Target, a DUF4224 domain-containing protein from Xanthomonadaceae: MTTPERRQPPDPAQLRAGLTPEQRQAVETLEHFGWVLRFVRRPLFRDPIPVLFDRSGERYVVLQPDGSLDESQTLALRP

Starting binder, a nanobody (VHH): QVQLQESGGGLVQAGGSLRLSCAASGRIFSRATMGWYRQAPGKEREFVATINPGRITNYADSVKGRFTISRDNAKNTVYLQMNSLKPEDTAVYYCAASFYFRVASSGRWVKMGDYWGQGTQVTVSS

Computed backbone of the complex, before any changes:
Amino acid sequence: MTTPERRQPPDPAQLRAGLTPEQRQAVETLEHFGWVLRFVRRPLFRDPIPVLFDRSGERYVVLQPDGSLDESQTLALRP
Amino acid sequence: QVQLQESGGGLVQAGGSLRLSCAASGRIFSRATMGWYRQAPGKEREFVATINPGRITNYADSVKGRFTISRDNAKNTVYLQMNSLKPEDTAVYYCAASFYFRVASSGRWVKMGDYWGQGTQVTVSS
């Protein structure tokens, strides 16, 4: 997949629009540990796909509708 | 931020009981695995008990049958009921909130971080 996802400088509420309750909780938790919700992919007729980046911006995680992490981006946590 | 405050520690005779409480602030308590850990002087902090969001519990072998962990999500509070206390239970007891995420493909759980309380002293005299 080479099509770029466009980053939006969005209203924080618009960025979180339509996230599942599990995704909202996951985003809130990750933000407490320094992750930043950068953008949300919004495929037609499907749940949104939030993407969060760590403090360095070098690693990211992608959330499933149930709040679990996408298998392609398993990251080790550092204290 | 999540803040944790322990209470209920004190001095008790061997064979006695204490109930520790840990009050948590923050909206994400219900997602946390809550736990109790203890540290005696000159020793490393050791695991005592945990209770996950689904109320599944785990205990250190040294406390099984004597200690019971429970949680009240409406009050954002976790408890440790300690019965049949022994002098070797003497330690500072710390409450912790740990946050785990499931990796969808493997089903494995990864810890994304934790918060710790300041501790409460429990002293069991012989």

The site on the target combined a helix running from Q25 to F33, strand residues including V61, Q64 and L69, and loop residues including W35, D66 and E71. Target L30, F33, W35, V61 and L69 offered nonpolar surface, while E28, D66 and E71 supplied negative charge. Residues are numbered sequentially along each chain, without an antibody numbering scheme. All structures and binding effects described here were computed, and none is an experimental finding.

The first step, F101->L in CDR3, was predicted to bind far more tightly and became the parent sequence, the design on which further replacements were made. Phenylalanine had lain against target A26, T29, L30 and L69. Leucine kept all but T29, and binder M112 exchanged target L77 for F33. The smaller, more flexible side chain probably fitted better between helix and strand while remaining hydrophobic.

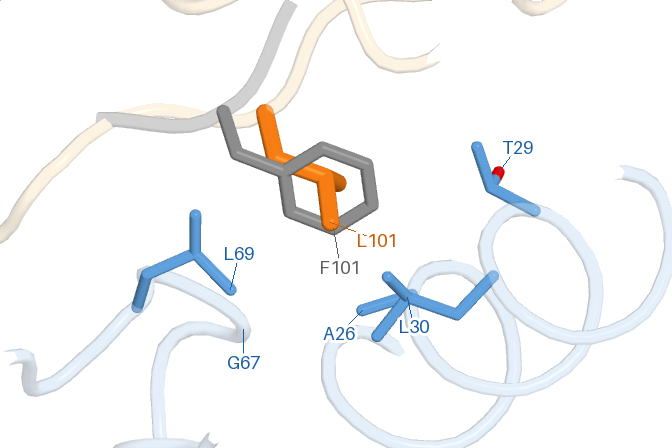
F101->L beside target A26, T29, L30 and L69, with the old side chain gray, the new one orange and target residues blue. Each close-up shows one of several predicted models, with close polar atoms joined by dashes; the discussion ignores those that don't recur across predictions.

The pair I28->H + G113->M ranked far lower and was discarded. In the parent sequence, I28 of CDR1 rested on target E28 and H32, and G113 of CDR3 grazed target F33. The variant could not be placed reliably on the target, so its contacts offered no explanation.

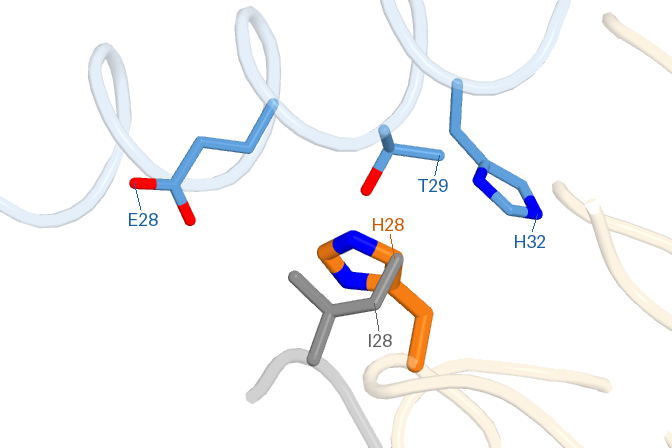
I28->H with target E28, T29 and H32.

Next, A104->G + G113->Y came out far behind in the prediction. Binder A104 had touched target Q64 and formed a backbone hydrogen bond with target L69, whereas the variant had no dependable binding geometry. Glycine may have loosened this backbone pairing, or tyrosine may have been too large for position 113.

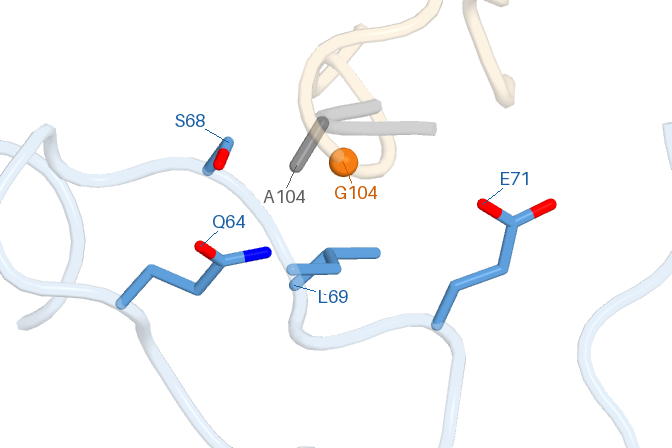
A104->G with target Q64, S68, L69 and E71.

With R31->L + G113->Y, the nanobody was predicted to bind far more weakly. R31 in CDR1 had contacted target Q25 and made a salt bridge to target E28, which leucine cannot form. Again the modelled complex was uncertain. All three unplaced variants had lost G113, which cast suspicion on that change without isolating it.

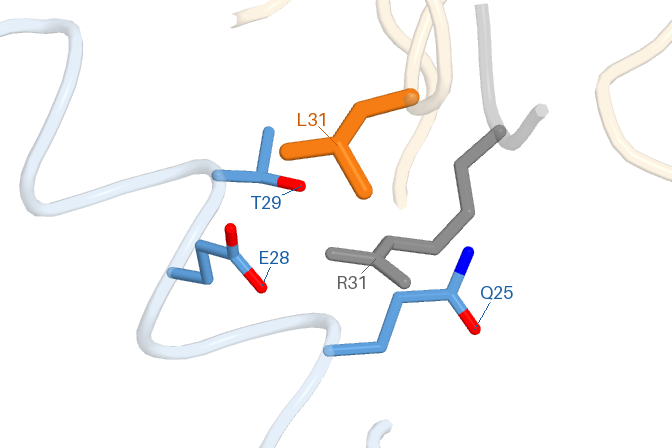
R31->L with target Q25, E28 and T29.

The combination R31->N + F99->L was predicted to be neutral, and the parent sequence stood. Asparagine gave up the salt bridge to target E28 but hydrogen-bonded to target Q25 and T29. In CDR3, leucine kept the contacts of F99 with target T29 and F33 and added L30. The charge at position 31 thus appeared dispensable here, although the two replacements could have offset each other.

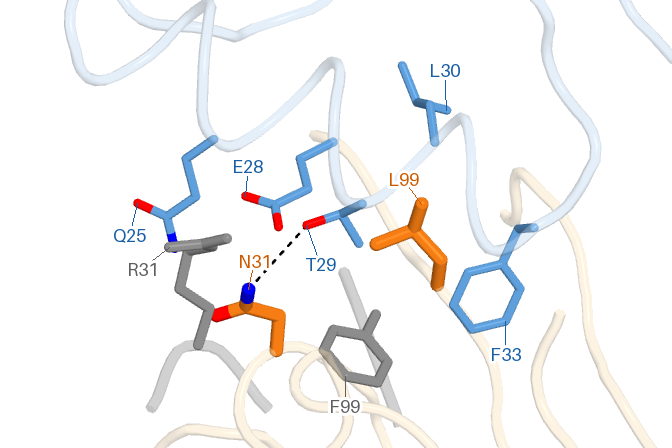
R31->N + F99->L with target Q25, E28, T29, L30 and F33.

F99->V + Y115->V, both in CDR3, ranked higher and gave the new parent sequence. V99 still met target T29 and F33. V115 retained target F33 but lost the tyrosine's packing and hydrogen bonds with target H32. Meanwhile binder V2 gained a backbone hydrogen bond to that histidine and a contact with F33. Removing aromatic bulk may have let the nanobody's N terminus approach the helix.

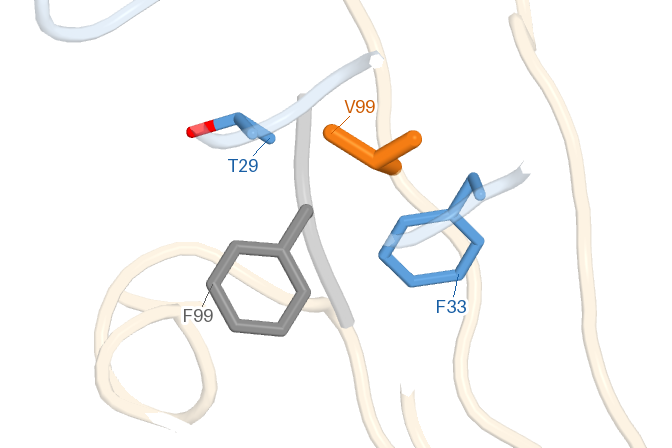
F99->V with target T29 and F33.

The step N52->S + D114->E left the prediction essentially unchanged and was not kept. Neither residue at position 52 in CDR2 made a lasting target contact, and either acid at binder position 114 only brushed target F33.

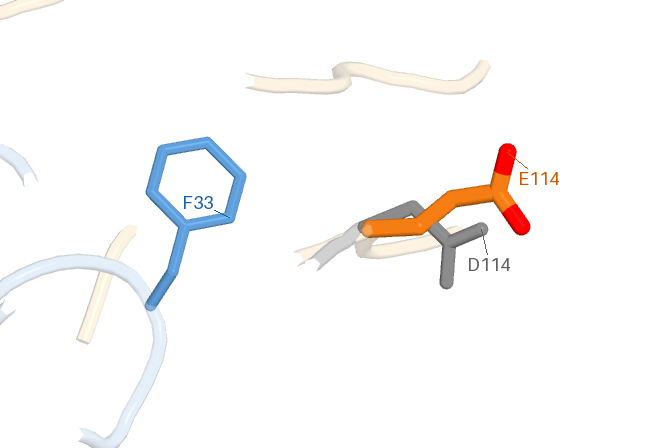
D114->E with target F33.

The reversal V99->F, made alone, was predicted to bind worse, so valine stayed. The ring touched the same target residues, T29 and F33, but the nanobody shifted. Binder V2 lost its hold on target H32 and F33, and binder I28 also left F33. In this background the larger side chain apparently disturbed neighboring contacts.

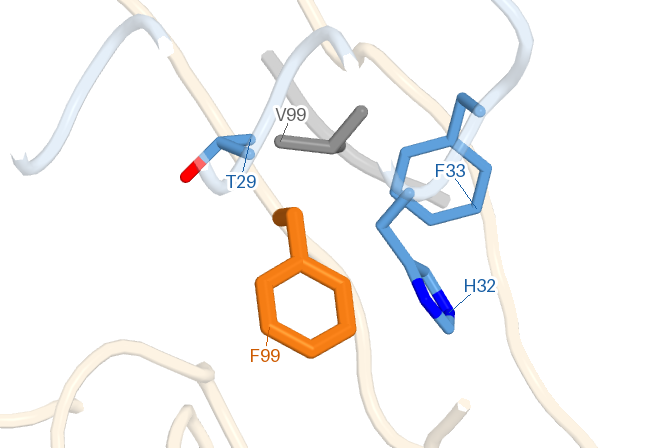
V99->F with target T29, H32 and F33.

A32->L + V99->F came out ahead in the prediction, and both replacements entered the parent sequence. Binder A32 in CDR1 had made no stable target contact, but leucine reached target F33, and F99 now touched target L30 as well as T29 and F33. This variant differed from the preceding one only by L32, so the leucine accounted for the turnaround, perhaps by helping to seat the ring against the helix. A replacement that is unfavorable alone can therefore belong to a favorable pair.

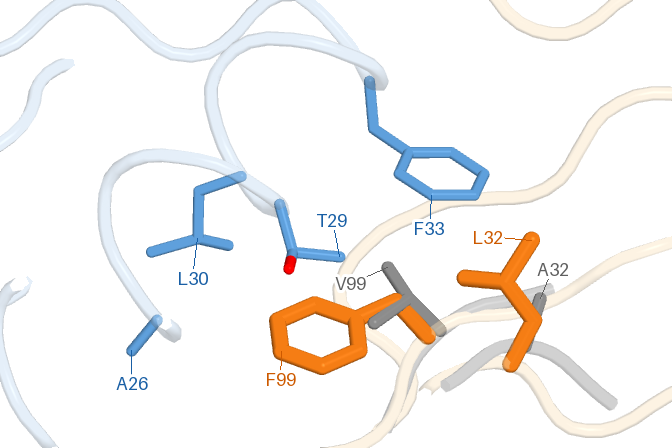
A32->L + V99->F with target A26, T29, L30 and F33.

F99->R was predicted to be deleterious. Arginine stayed against target T29 and F33 and hydrogen-bonded to T29, but no longer reached target L30. Binder R31 lost its own hydrogen bond to T29, and binder S105 lost one to target E71. The new polar bond seemed poor compensation for putting a charge on a largely nonpolar patch.

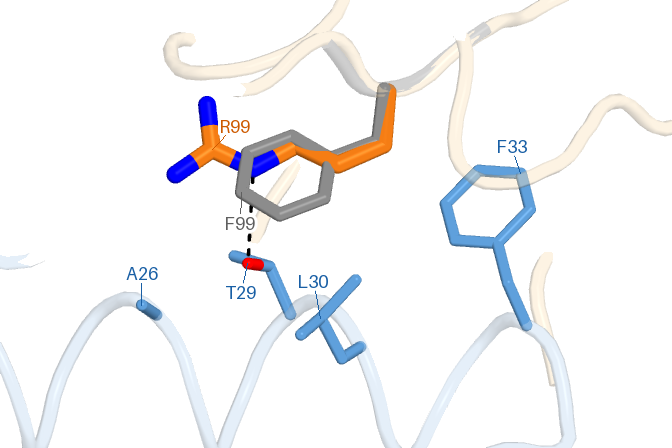
F99->R with target A26, T29, L30 and F33.

The CDR3 replacement W109->Y ranked level with the parent sequence and was not adopted. Neither aromatic side chain engaged the target consistently, which fitted the lack of effect.

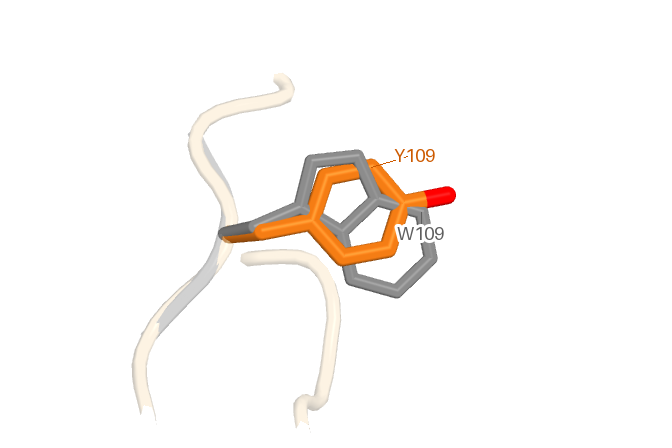
W109->Y, with no target residue near enough to be drawn.

In CDR1, R27->Y made no appreciable difference to predicted binding, and arginine was retained. A salt bridge to target E28 gave way to packing against target H32, while binder I28 lost contact with E28. The two kinds of interaction may have been of similar worth.

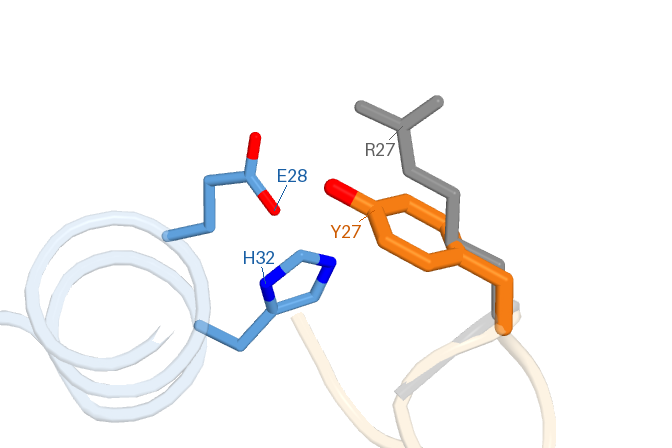
R27->Y with target E28 and H32.

The variant L32->M + G113->L was predicted to bind far worse. Methionine preserved the contact with target F33, and L113 now pressed on the ring that glycine had scarcely reached. Binder I28 also gained F33, but binder F99 lost it, and L101 lost target L30. Crowding around F33 was a plausible cause, consistent with every earlier enlargement of G113, although a contribution from M32 could not be excluded.

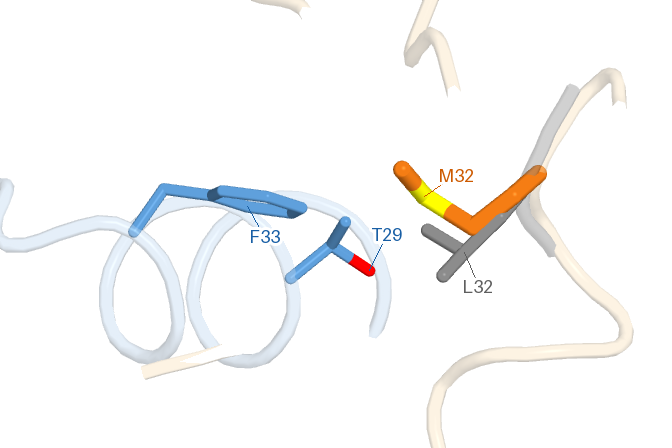
L32->M with target T29 and F33.

The single replacement M112->I in CDR3 ranked far lower. Methionine had spanned target L30, W35, V61 and L69 and made a backbone hydrogen bond to W35. Isoleucine kept only the packing with L30 and W35, and binder L101, V103 and A104 each lost a contact. Although also hydrophobic, the shorter, β-branched side chain probably could not reach across to the strands.

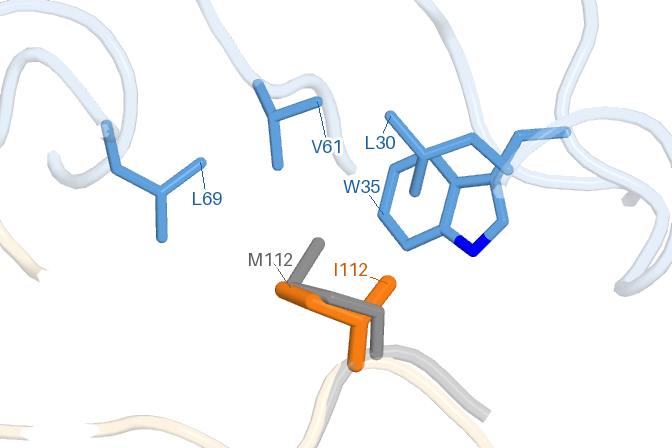
M112->I with target L30, W35, V61 and L69.

L32->S + F99->V fell far behind in the prediction. Serine hardly reached target F33, and valine lost target L30. The earlier parent sequence with A32 and V99 had trailed by less, suggesting that a small polar residue at binder position 32 was especially ill suited to the nearby aromatic ring.

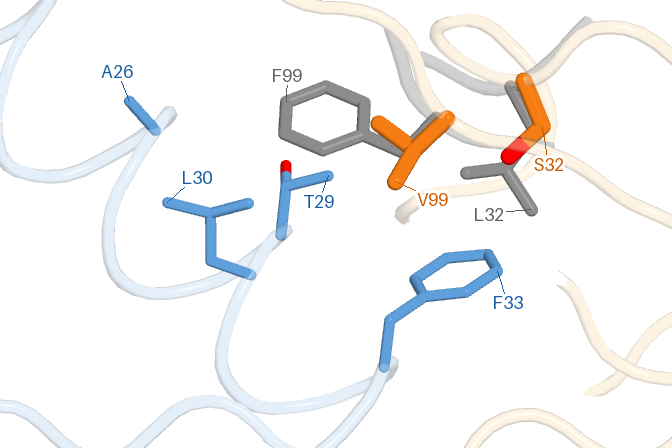
L32->S + F99->V with target A26, T29, L30 and F33.

D114->T was predicted to be neutral and was not kept. Threonine, like aspartate and glutamate before it, only skimmed target F33, so the charge at this position seemed unimportant.

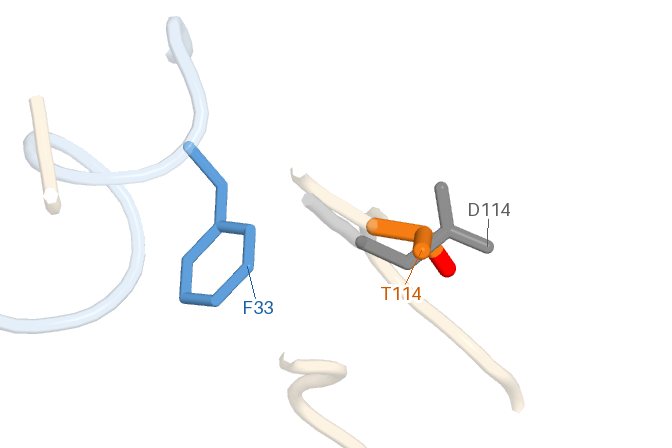
D114->T with target F33.

The best design of the series carried A32->L + F101->L + Y115->V, with position 99 back at phenylalanine. It was predicted to bind far more tightly than the starting nanobody, and its interface was modelled with confidence.

Final sequence: QVQLQESGGGLVQAGGSLRLSCAASGRIFSRLTMGWYRQAPGKEREFVATINPGRITNYADSVKGRFTISRDNAKNTVYLQMNSLKPEDTAVYYCAASFYLRVASSGRWVKMGDVWGQGTQVTVSS

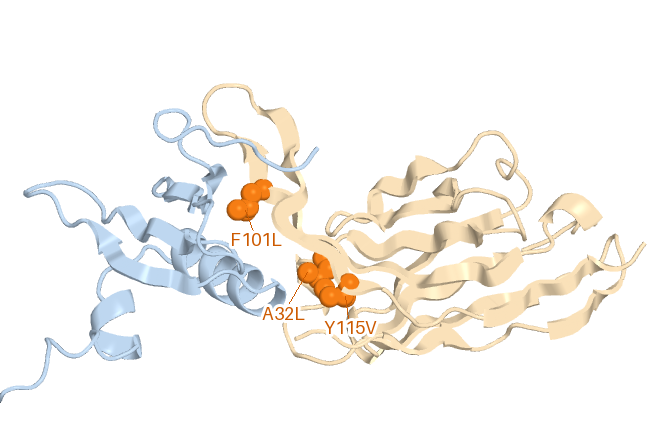
The whole final complex, with the target pale blue, the binder pale orange and side chains that differ from the start as orange spheres.

Overall, the predictions favored a closely fitted hydrophobic core: leucine at binder position 101 against target L30 and L69, a long, unbranched methionine at 112 extending to target W35 and V61, and binder L32 together with F99 around target F33. Valine at 115 also touched that ring, although its benefit was never tested alone. Around this core, binder R102 and A104 paired with the backbone of target L69, while binder R102 and S105 met target D66 and E71, respectively. The arginines facing target E28 appeared more negotiable, since tyrosine at 27 was tolerated, as was asparagine at 31 alongside L99.

The predictions disfavored phenylalanine at binder position 101, isoleucine at 112, arginine at 99 and, probably, serine at 32. They also favored leaving G113 alone, because every variant with a large residue there ranked far lower, though each carried a second replacement.